# Side-chain replacements in a minibinder against an Acetobacteraceae heme-binding protein

The target is a heme-binding protein from Acetobacteraceae: MQLATALDYIDRALQIARERGVKVAVAVVDAGGHLVAFKKDDGTQLGSIELALSKARTSALFLRPTEDMEKALHAGKTMIAALPNVLPAGGGAPIMVNGAVIGALGLSGGEGETDARLAEVTIKAFGIS

The starting binder: SNEPKSADEYARILAATPPEERGDKVMEILDDAIEKFGGDPRRAQERLIQAMARFREIVAAAQ

The predicted pose of the binder on its target:
């Protein structure tokens, strides 16, 4: 994961969120879950900072959108709630290049499903096909 | 076998998995590790983190 790539994803996420009237914090981590870049829009709740970071790291570890884990938890896979340092809440998504996960994006600032949709649309804007 | 697989064993399973199926495979690996660690999600996740680190080494070496 390169810094310029991470910033492109973050800036696109902020643009998409603003178009929908949502203020968000956005983090990108590398494949090892280490922070590469972070931005938040003015007026974003401070609690969203840690949630965005946690969603990015969770998505990087599990190679999947964090919404999938949220749905599994709600469907009865309660062991997910016992996993340390895992946030099973929508808004995290893997960043893939040539079929390989090179990092993950995490965002927070809207209501539950809104964060998941913003993350999904952001990722699709770069990887349409 | 009731013994947990090593980080290298889980990493090789993941490397052999098509990229689009790896998210599901990670969850299968976690379930296997939890069962083999006697239902301990912390020990299972520690093993998964080690396996993911090894997996990234395997993929990088293949490029």
């Amino acid at each position: 994961m390169q810094l310029a790539t991470a910033l492109d994803y973050i800036d696109r996420a902020l643009q998409i969120a603003r178009e929908r009237g949502v203020k968000v914090a956005v983090a990108v981590v590398d494949a090892g879950g280490h922070l590469v870049a972070f931005k938040k829009d003015d007026g974003t709740q401070l609690g969203s900072i840690e949630l965005a970071l946690s969603k990015a790291r969770t998505s990087a570890l599990f190679l999947r959108p964090t919404e999938d884990m949220e749905k599994a938890l709600h469907a009865g896979k309660t062991m997910i709630a016992a996993l340390p340092n895992v946030l099973p809440a929508g808004g995290g998504a893997p960043i893939m290049v040539n079929g390989a996960v090179i990092g993950a994006l995490g965002l927070s600032g809207g209501e539950g499903e809104t964060d998941a949709r913003l993350a999904e649309v952001t990722i699709k804007a770069f990887g349409i096909s | 076998s009731n013994e947990p697989k090593s980080a290298d064993e889980y990493a090789r399973i993941l490397a052999a998995t098509p990229p689009e199926e790896r998210g599901d495979k990670v969850m299968e690996i976690l379930d296997d590790a939890i069962e083999k660690f006697g239902g301990d999600p912390r020990r299972a996740q520690e093993r998964l983190i080690q396996a993911m680190a090894r997996f990234r080494e395997i993929v990088a070496a293949a490029q």

Nothing here is measured in a lab; every structure and every outcome is a computed prediction.

## Step 1: glutamine 45 to lysine, methionine 52 to lysine

The double lysine variant's predicted grip on the target is far looser than before. In the starting binder, Gln45 hydrogen-bonds to the backbone of target Pro84, and Met52 rests against target Leu61 and Leu63. The variant cannot be placed reliably, but charges probably sit badly on such a nonpolar surface. The starting design remains the incumbent.

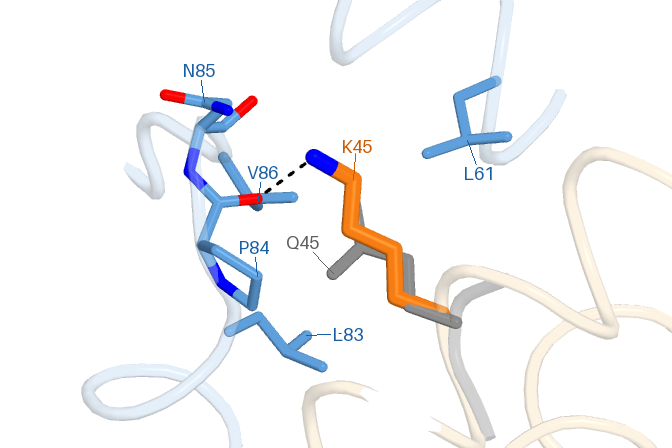
Glutamine 45 to lysine, old side chain gray and new orange, with target residues including Leu61, Pro84 and Val86 in blue. Throughout, dashed lines are the polar contacts of just the one model drawn; a bond that most other predictions lack is treated as absent in the text.

## Step 2: isoleucine 34 to arginine, arginine 42 to alanine

With this pair on the binder, computed binding is about level with the incumbent. Position 34 still touches target Met79, and position 42 target Pro84. Neither contact seems particular about the side chain supplying it, and neither replacement is kept.

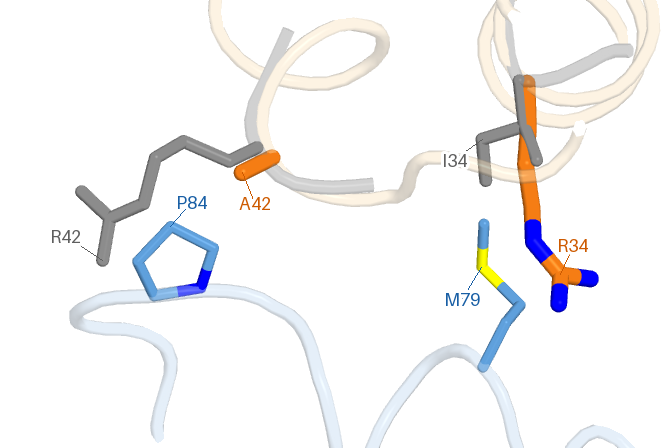
Isoleucine 34 to arginine and arginine 42 to alanine, with target Met79 and Pro84.

## Step 3: glycine 23 to proline, isoleucine 34 to valine

If these replacements are made, binding is expected to be better. Pro23 keeps the backbone hydrogen bond to target Arg64 and adds packing against target Leu63 and Arg64, while Val34 still reaches target Met79. Binder Pro19 eases off target Gly99, and binder Met27 off target Arg64. The proline ring plausibly adds nonpolar surface and stiffens the backbone, though its share cannot be separated from the valine's. Both carry forward.

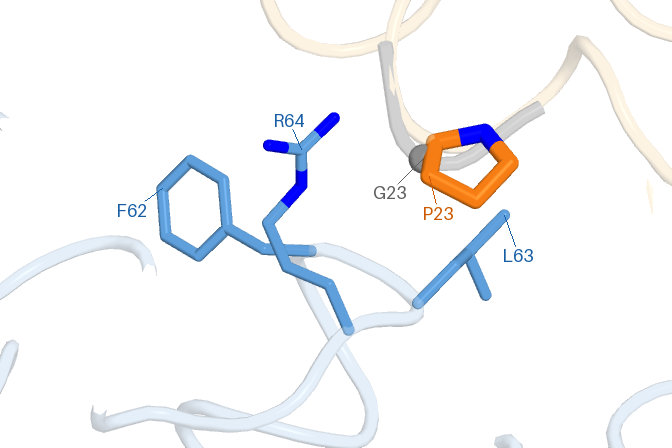
Glycine 23 to proline, with target Phe62, Leu63 and Arg64.

## Step 4: alanine 11 to glycine, glutamine 45 to leucine, isoleucine 49 to threonine

Predicted affinity after these replacements is improved. In helix 3, Leu45 gives up the hydrogen bond to target Pro84 and the contact with target Leu83, lying instead against Pro84 and Val86. Thr49 only grazes target Leu61, where isoleucine packs, and position 11 in helix 1 has no persistent contact. Leucine may suit these nonpolar neighbours better, but no replacement is tested alone. All three join the incumbent.

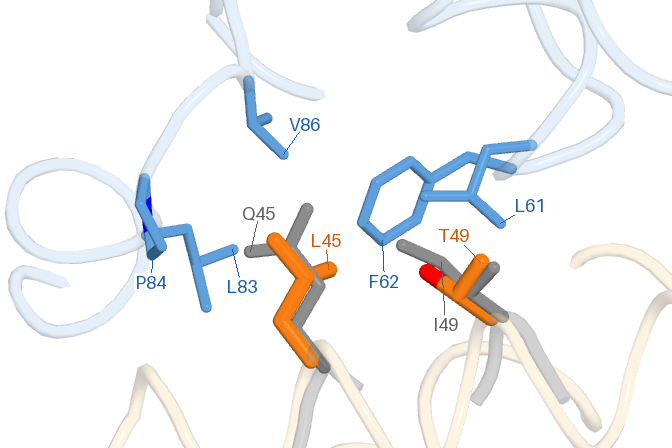
Glutamine 45 to leucine and isoleucine 49 to threonine, with target Leu61, Pro84 and Val86.

## Step 5: leucine 48 to serine, arginine 56 to lysine

Once these are made, the binder is predicted to grip far more loosely than the incumbent. Lys56 preserves arginine's packing and backbone hydrogen bond at target Ala31. Small, polar Ser48 loses leucine's hold on target Leu61 and Phe62, making it the likelier cause. Both are dropped.

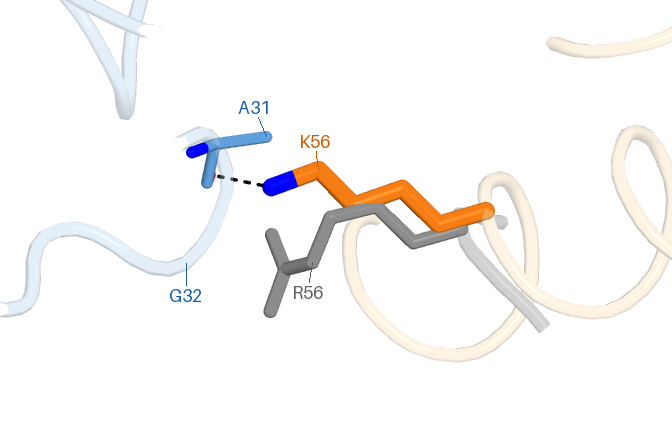
Arginine 56 to lysine, with target Ala31 and Gly32.

## Step 6: leucine 45 to asparagine, threonine 49 to serine, methionine 52 to leucine

Introduce these three and you get a steep decline in modelled binding. Asn45 regains target Leu83 and the hydrogen bond to target Pro84, but leaves Val86. Ser49 still only grazes target Leu61, and Leu52 loses that residue while keeping target Leu63. Binder Met27 picks up target Met69. The gains apparently cannot repay the lost nonpolar packing, and the incumbent stands.

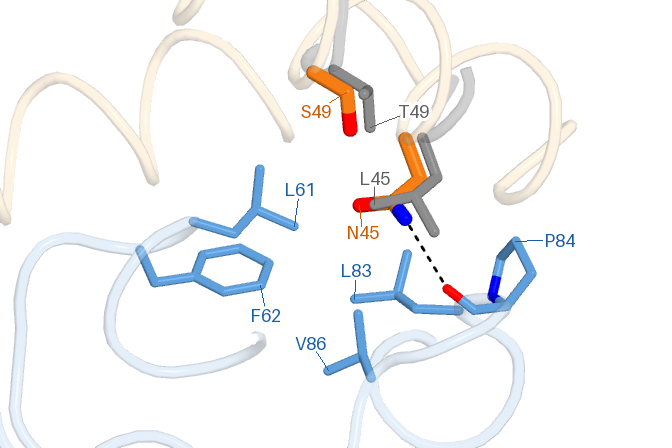
Leucine 45 to asparagine and threonine 49 to serine, with target Leu61, Pro84 and Val86.

## Step 7: leucine 30 to methionine

The Met30 variant's computed grip is much looser than before. From helix 2, both side chains touch target Phe62, Met79 and Leu83, so the contacts do not explain the loss. Perhaps branched leucine fits this patch better than a flexible chain does. Leucine stays.

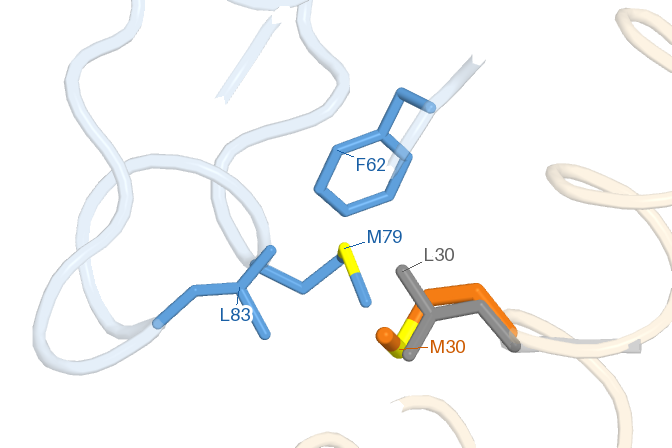
Leucine 30 to methionine, with target Phe62, Met79 and Leu83.

## Step 8: valine 26 to isoleucine, arginine 42 to tyrosine, leucine 48 to valine

With these on the binder, predicted binding is sharply down against the incumbent. Ile26 retains target Phe62 and Leu63, and Tyr42 retains target Pro84. Val48 falls away from target Leu61 and Phe62, suggesting that a nonpolar side chain here also needs reach, although the other replacements may contribute. None is kept.

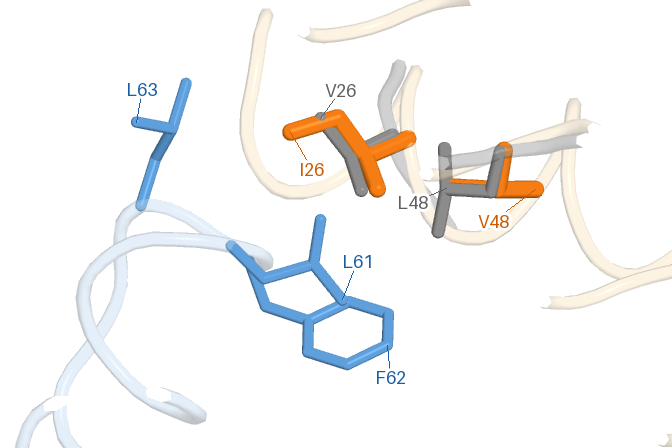
Valine 26 to isoleucine and leucine 48 to valine, with target Leu61, Phe62 and Leu63.

## Step 9: leucine 30 to alanine, proline 41 to leucine

If this pair is introduced, binding is expected to be far poorer. Ala30 merely brushes target Phe62 and loses target Met79 and Leu83. Leu41 adds target Leu83 to proline's contact with target Ala82, but that probably cannot offset the gap left at position 30. The incumbent holds.

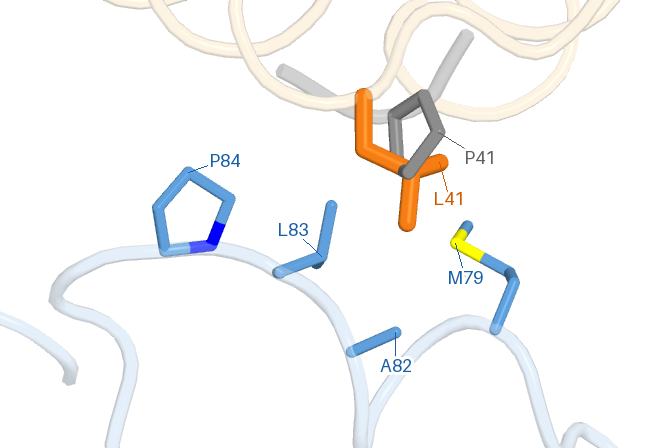
Proline 41 to leucine, with target Met79, Ala82, Leu83 and Pro84.

## Step 10: proline 23 to methionine, leucine 30 to phenylalanine, leucine 45 to isoleucine

Modelled affinity after these replacements is greatly reduced. Met23 holds on to target Arg64 but loses Leu63, and Phe30 keeps target Phe62 and Leu83 but loses Met79. Ile45 adds target Leu61 and Phe62 without rescuing the design. Poorer fit at 23 or 30 is plausible, though the effects are entangled. All are discarded.

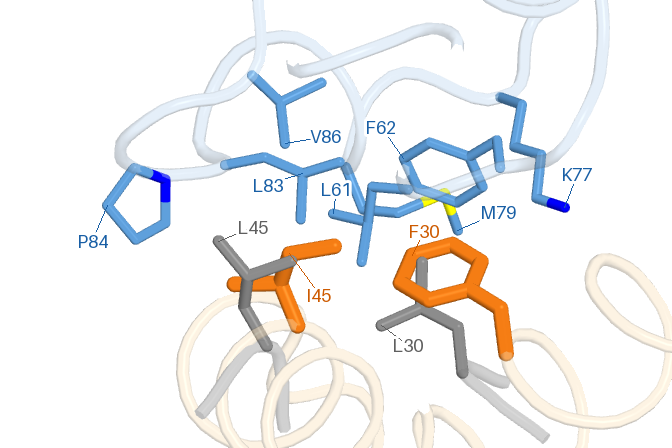
Leucine 45 to isoleucine and leucine 30 to phenylalanine, with target Phe62, Met79, Leu83 and Val86.

## Step 11: aspartate 24 to glutamine, leucine 45 to isoleucine, leucine 48 to methionine

Once these are made, the binder is predicted to hold the target much more loosely. Neutral Gln24 forfeits aspartate's salt bridge with target Arg64. Ile45 spreads onto target Leu61, Phe62 and Leu83, while Met48 keeps leucine's partners. The broken salt bridge is the visible loss, but altered shape at 45 or 48 could also matter. The incumbent stays.

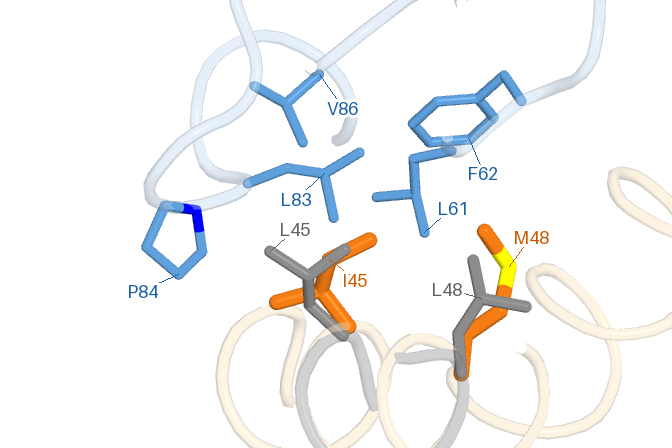
Leucine 45 to isoleucine and leucine 48 to methionine, with target Leu61, Phe62 and Pro84.

## Step 12: proline 19 to valine, leucine 48 to glutamate

Introduce this pair and the result is a large decline in computed binding. Val19 settles against target Gly99 and binder Leu45 gains target Leu83, but Glu48 loses target Leu61 and Phe62. A carboxylate is costly to remove from water and probably unwelcome beside those nonpolar residues. Neither replacement survives.

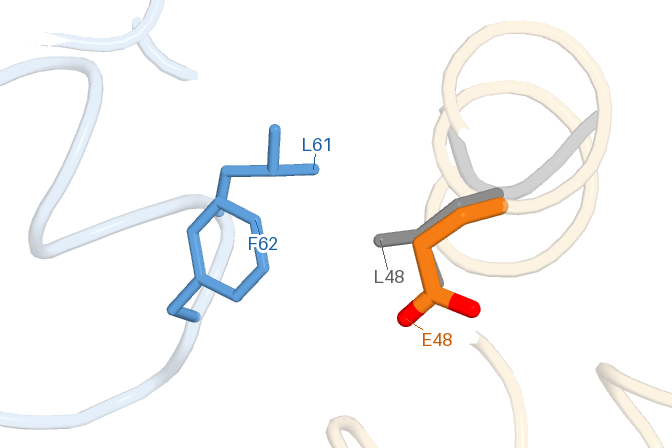
Leucine 48 to glutamate, with target Leu61 and Phe62.

## Step 13: leucine 14 to valine

The Val14 variant's predicted grip is tighter than before. This helix 1 position makes no lasting target contact with either side chain, and binder Val26 actually loses target Leu63, so the contacts offer no explanation. The smaller residue may alter how the binder's helices settle together. Val14 enters the incumbent.

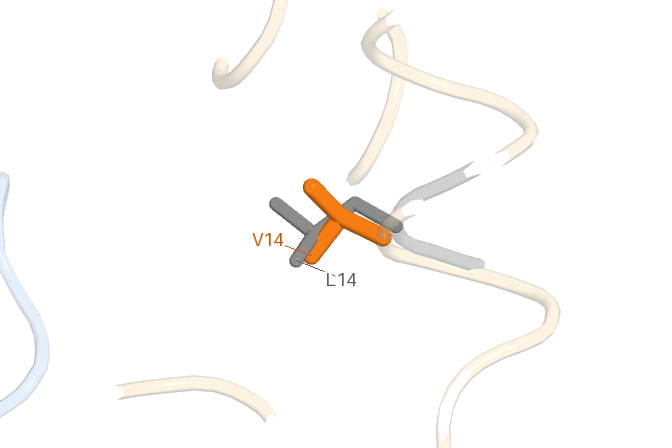
Leucine 14 to valine, with no target residue near enough to draw.

## Step 14: proline 19 to asparagine, proline 23 to leucine, aspartate 31 to lysine

With these on the binder, modelled binding falls far below the incumbent's. No dependable pose emerges, so only the old contacts can guide us. Pro19 hardly meets target Gly99, but Pro23 fits against target Leu63 and Arg64, and Asp31 forms a salt bridge with target Lys77. Lysine at 31 could turn that attraction into repulsion. Nothing carries forward.

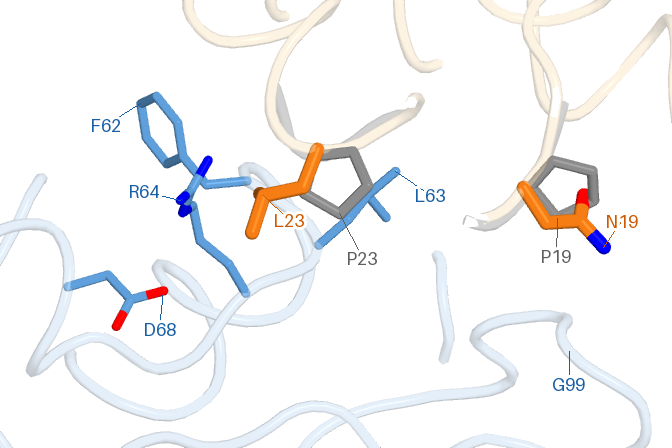
Proline 23 to leucine and proline 19 to asparagine, overlaid on the incumbent's pose, with target Leu63, Arg64 and Gly99.

## Step 15: leucine 30 to asparagine, leucine 45 to phenylalanine

If both are made, binding is expected to be much poorer. Asn30 keeps target Phe62 but abandons Met79 and Leu83. Phe45 adds target Leu61 and Asn85, and binder Val26, Pro41 and Leu48 also gain packing, while binder Arg42 leaves target Pro84. Extra contact seemingly cannot compensate for a polar residue at 30, though the bulky ring may carry its own cost. Both are dropped.

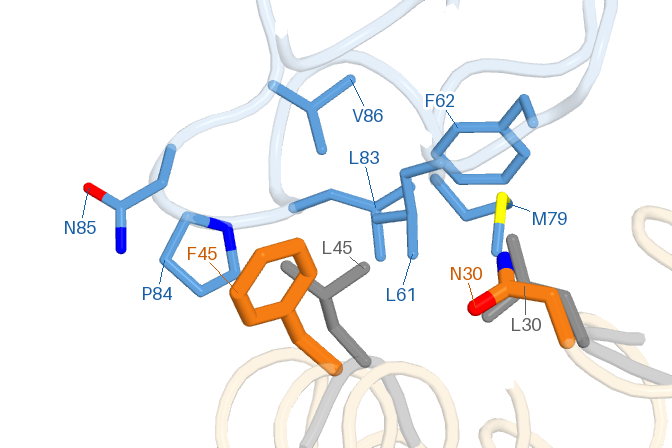
Leucine 45 to phenylalanine and leucine 30 to asparagine, with target Leu61, Phe62, Met79 and Pro84.

## Step 16: glycine 39 to aspartate, arginine 56 to histidine

Computed affinity after this pair is reduced. His56 still touches target Ala31 but loses the hydrogen bond to its backbone and the contact with target Gly32, perhaps for lack of reach. Binder Leu48 gains target Leu61. Position 39 has no stable target contact either way, though losing glycine could strain its loop. The incumbent remains.

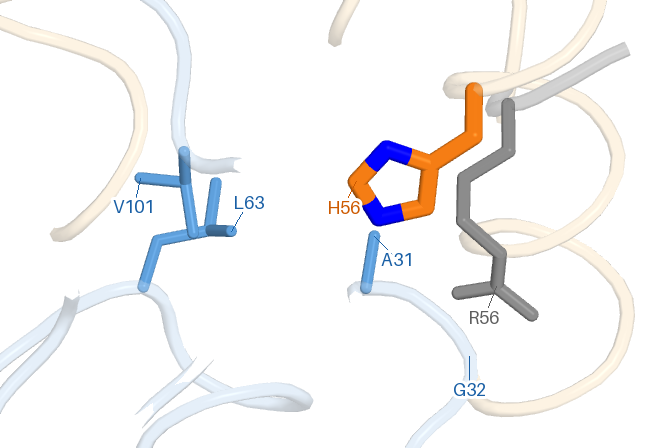
Arginine 56 to histidine, with target Ala31 and Gly32.

## Step 17: leucine 48 to lysine

Once lysine occupies position 48, the binder is predicted to grip far more loosely than the incumbent. Lys48 still lies against target Phe62 and even hydrogen-bonds to the backbone of target Leu61, while binder Met52 loses its packing on that leucine. The new bond probably fails to pay for bringing a charge into a nonpolar patch. Leucine is retained.

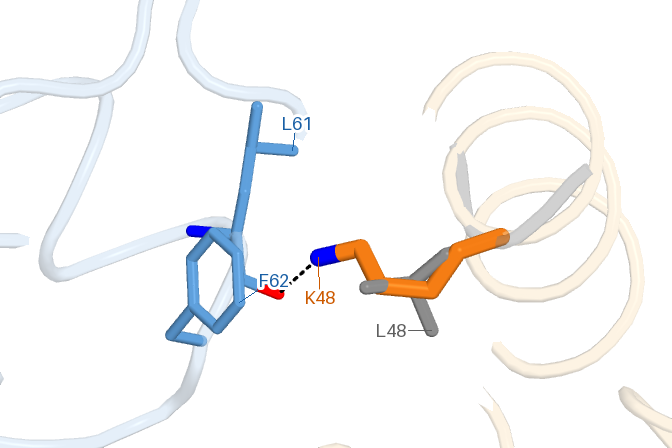
Leucine 48 to lysine, with target Leu61 and Phe62.

## Step 18: arginine 22 to valine, proline 23 to leucine, methionine 27 to alanine

Introduce these and you get a severe drop in predicted binding. The variant has no trustworthy pose. In the incumbent, Arg22 only skims target Leu63, whereas Pro23 rests on target Leu63 and Arg64, and Met27 spans target Phe62 and Lys77. Replacing the latter two plausibly undermines helix 2's footing. None is adopted.

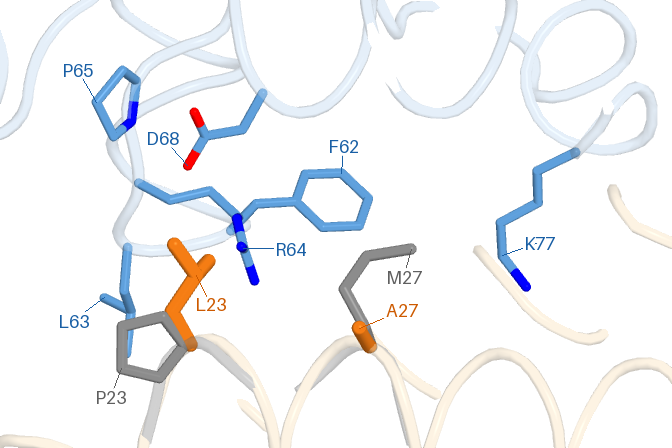
Proline 23 to leucine and methionine 27 to alanine, overlaid on the incumbent's pose, with target Phe62, Arg64 and Lys77.

## Step 19: valine 26 to methionine

The Met26 variant's modelled grip is far looser than before. Methionine keeps target Phe62 and adds target Leu63, so the contacts alone do not account for it. The longer chain may crowd a space sized for valine, which stays.

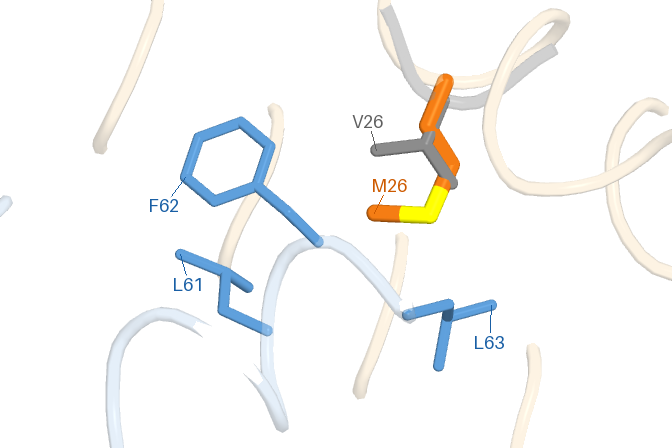
Valine 26 to methionine, with target Leu61, Phe62 and Leu63.

## The final design

The best design is the incumbent from step 13: SNEPKSADEYGRIVAATPPEERPDKVMEILDDAVEKFGGDPRRALERLTQAMARFREIVAAAQ

It carries alanine 11 to glycine, leucine 14 to valine, glycine 23 to proline, isoleucine 34 to valine, glutamine 45 to leucine and isoleucine 49 to threonine. Its predicted binding is far better than the starting design's, and its interface is modelled with confidence.

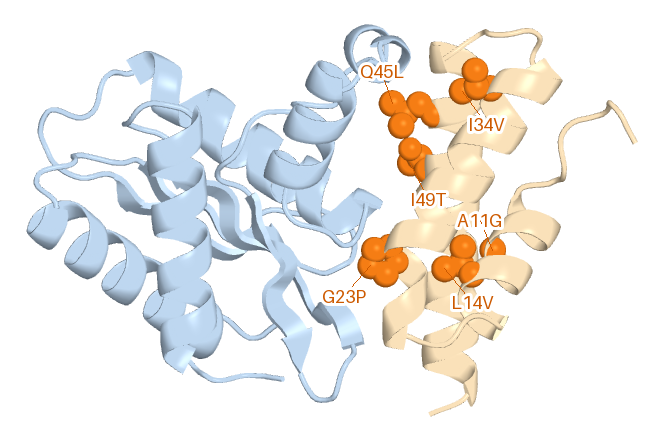
The final complex, target pale blue and binder pale orange, with side chains that differ from the start as orange spheres.

## What this target wants from a binder

The predictions favor a closely fitted nonpolar face on helices 2 and 3, covering target Leu61, Phe62 and Leu63 and extending to Met79, Leu83, Pro84 and Val86. On the binder, they favor leucine at 30 and 48 and compact valine at 26. Every variant altering one of these fares far worse, including a lone replacement at each. Proline at 23, leucine at 45 and methionine at 27 and 52 complete the face, though their support comes only from combined replacements.

Around it, the favored designs keep binder Asp24 and Asp31 paired with target Arg64 and Lys77, and a long hydrogen-bond donor, binder Arg56, at the backbone of target Ala31. Binder positions 34 and 42 appear tolerant, and Val14 shows that a residue away from the interface can improve predicted binding.

The predictions disfavor charged or polar residues in the middle of the nonpolar face, shortening its central leucines, and adding bulk simply to touch more of the target.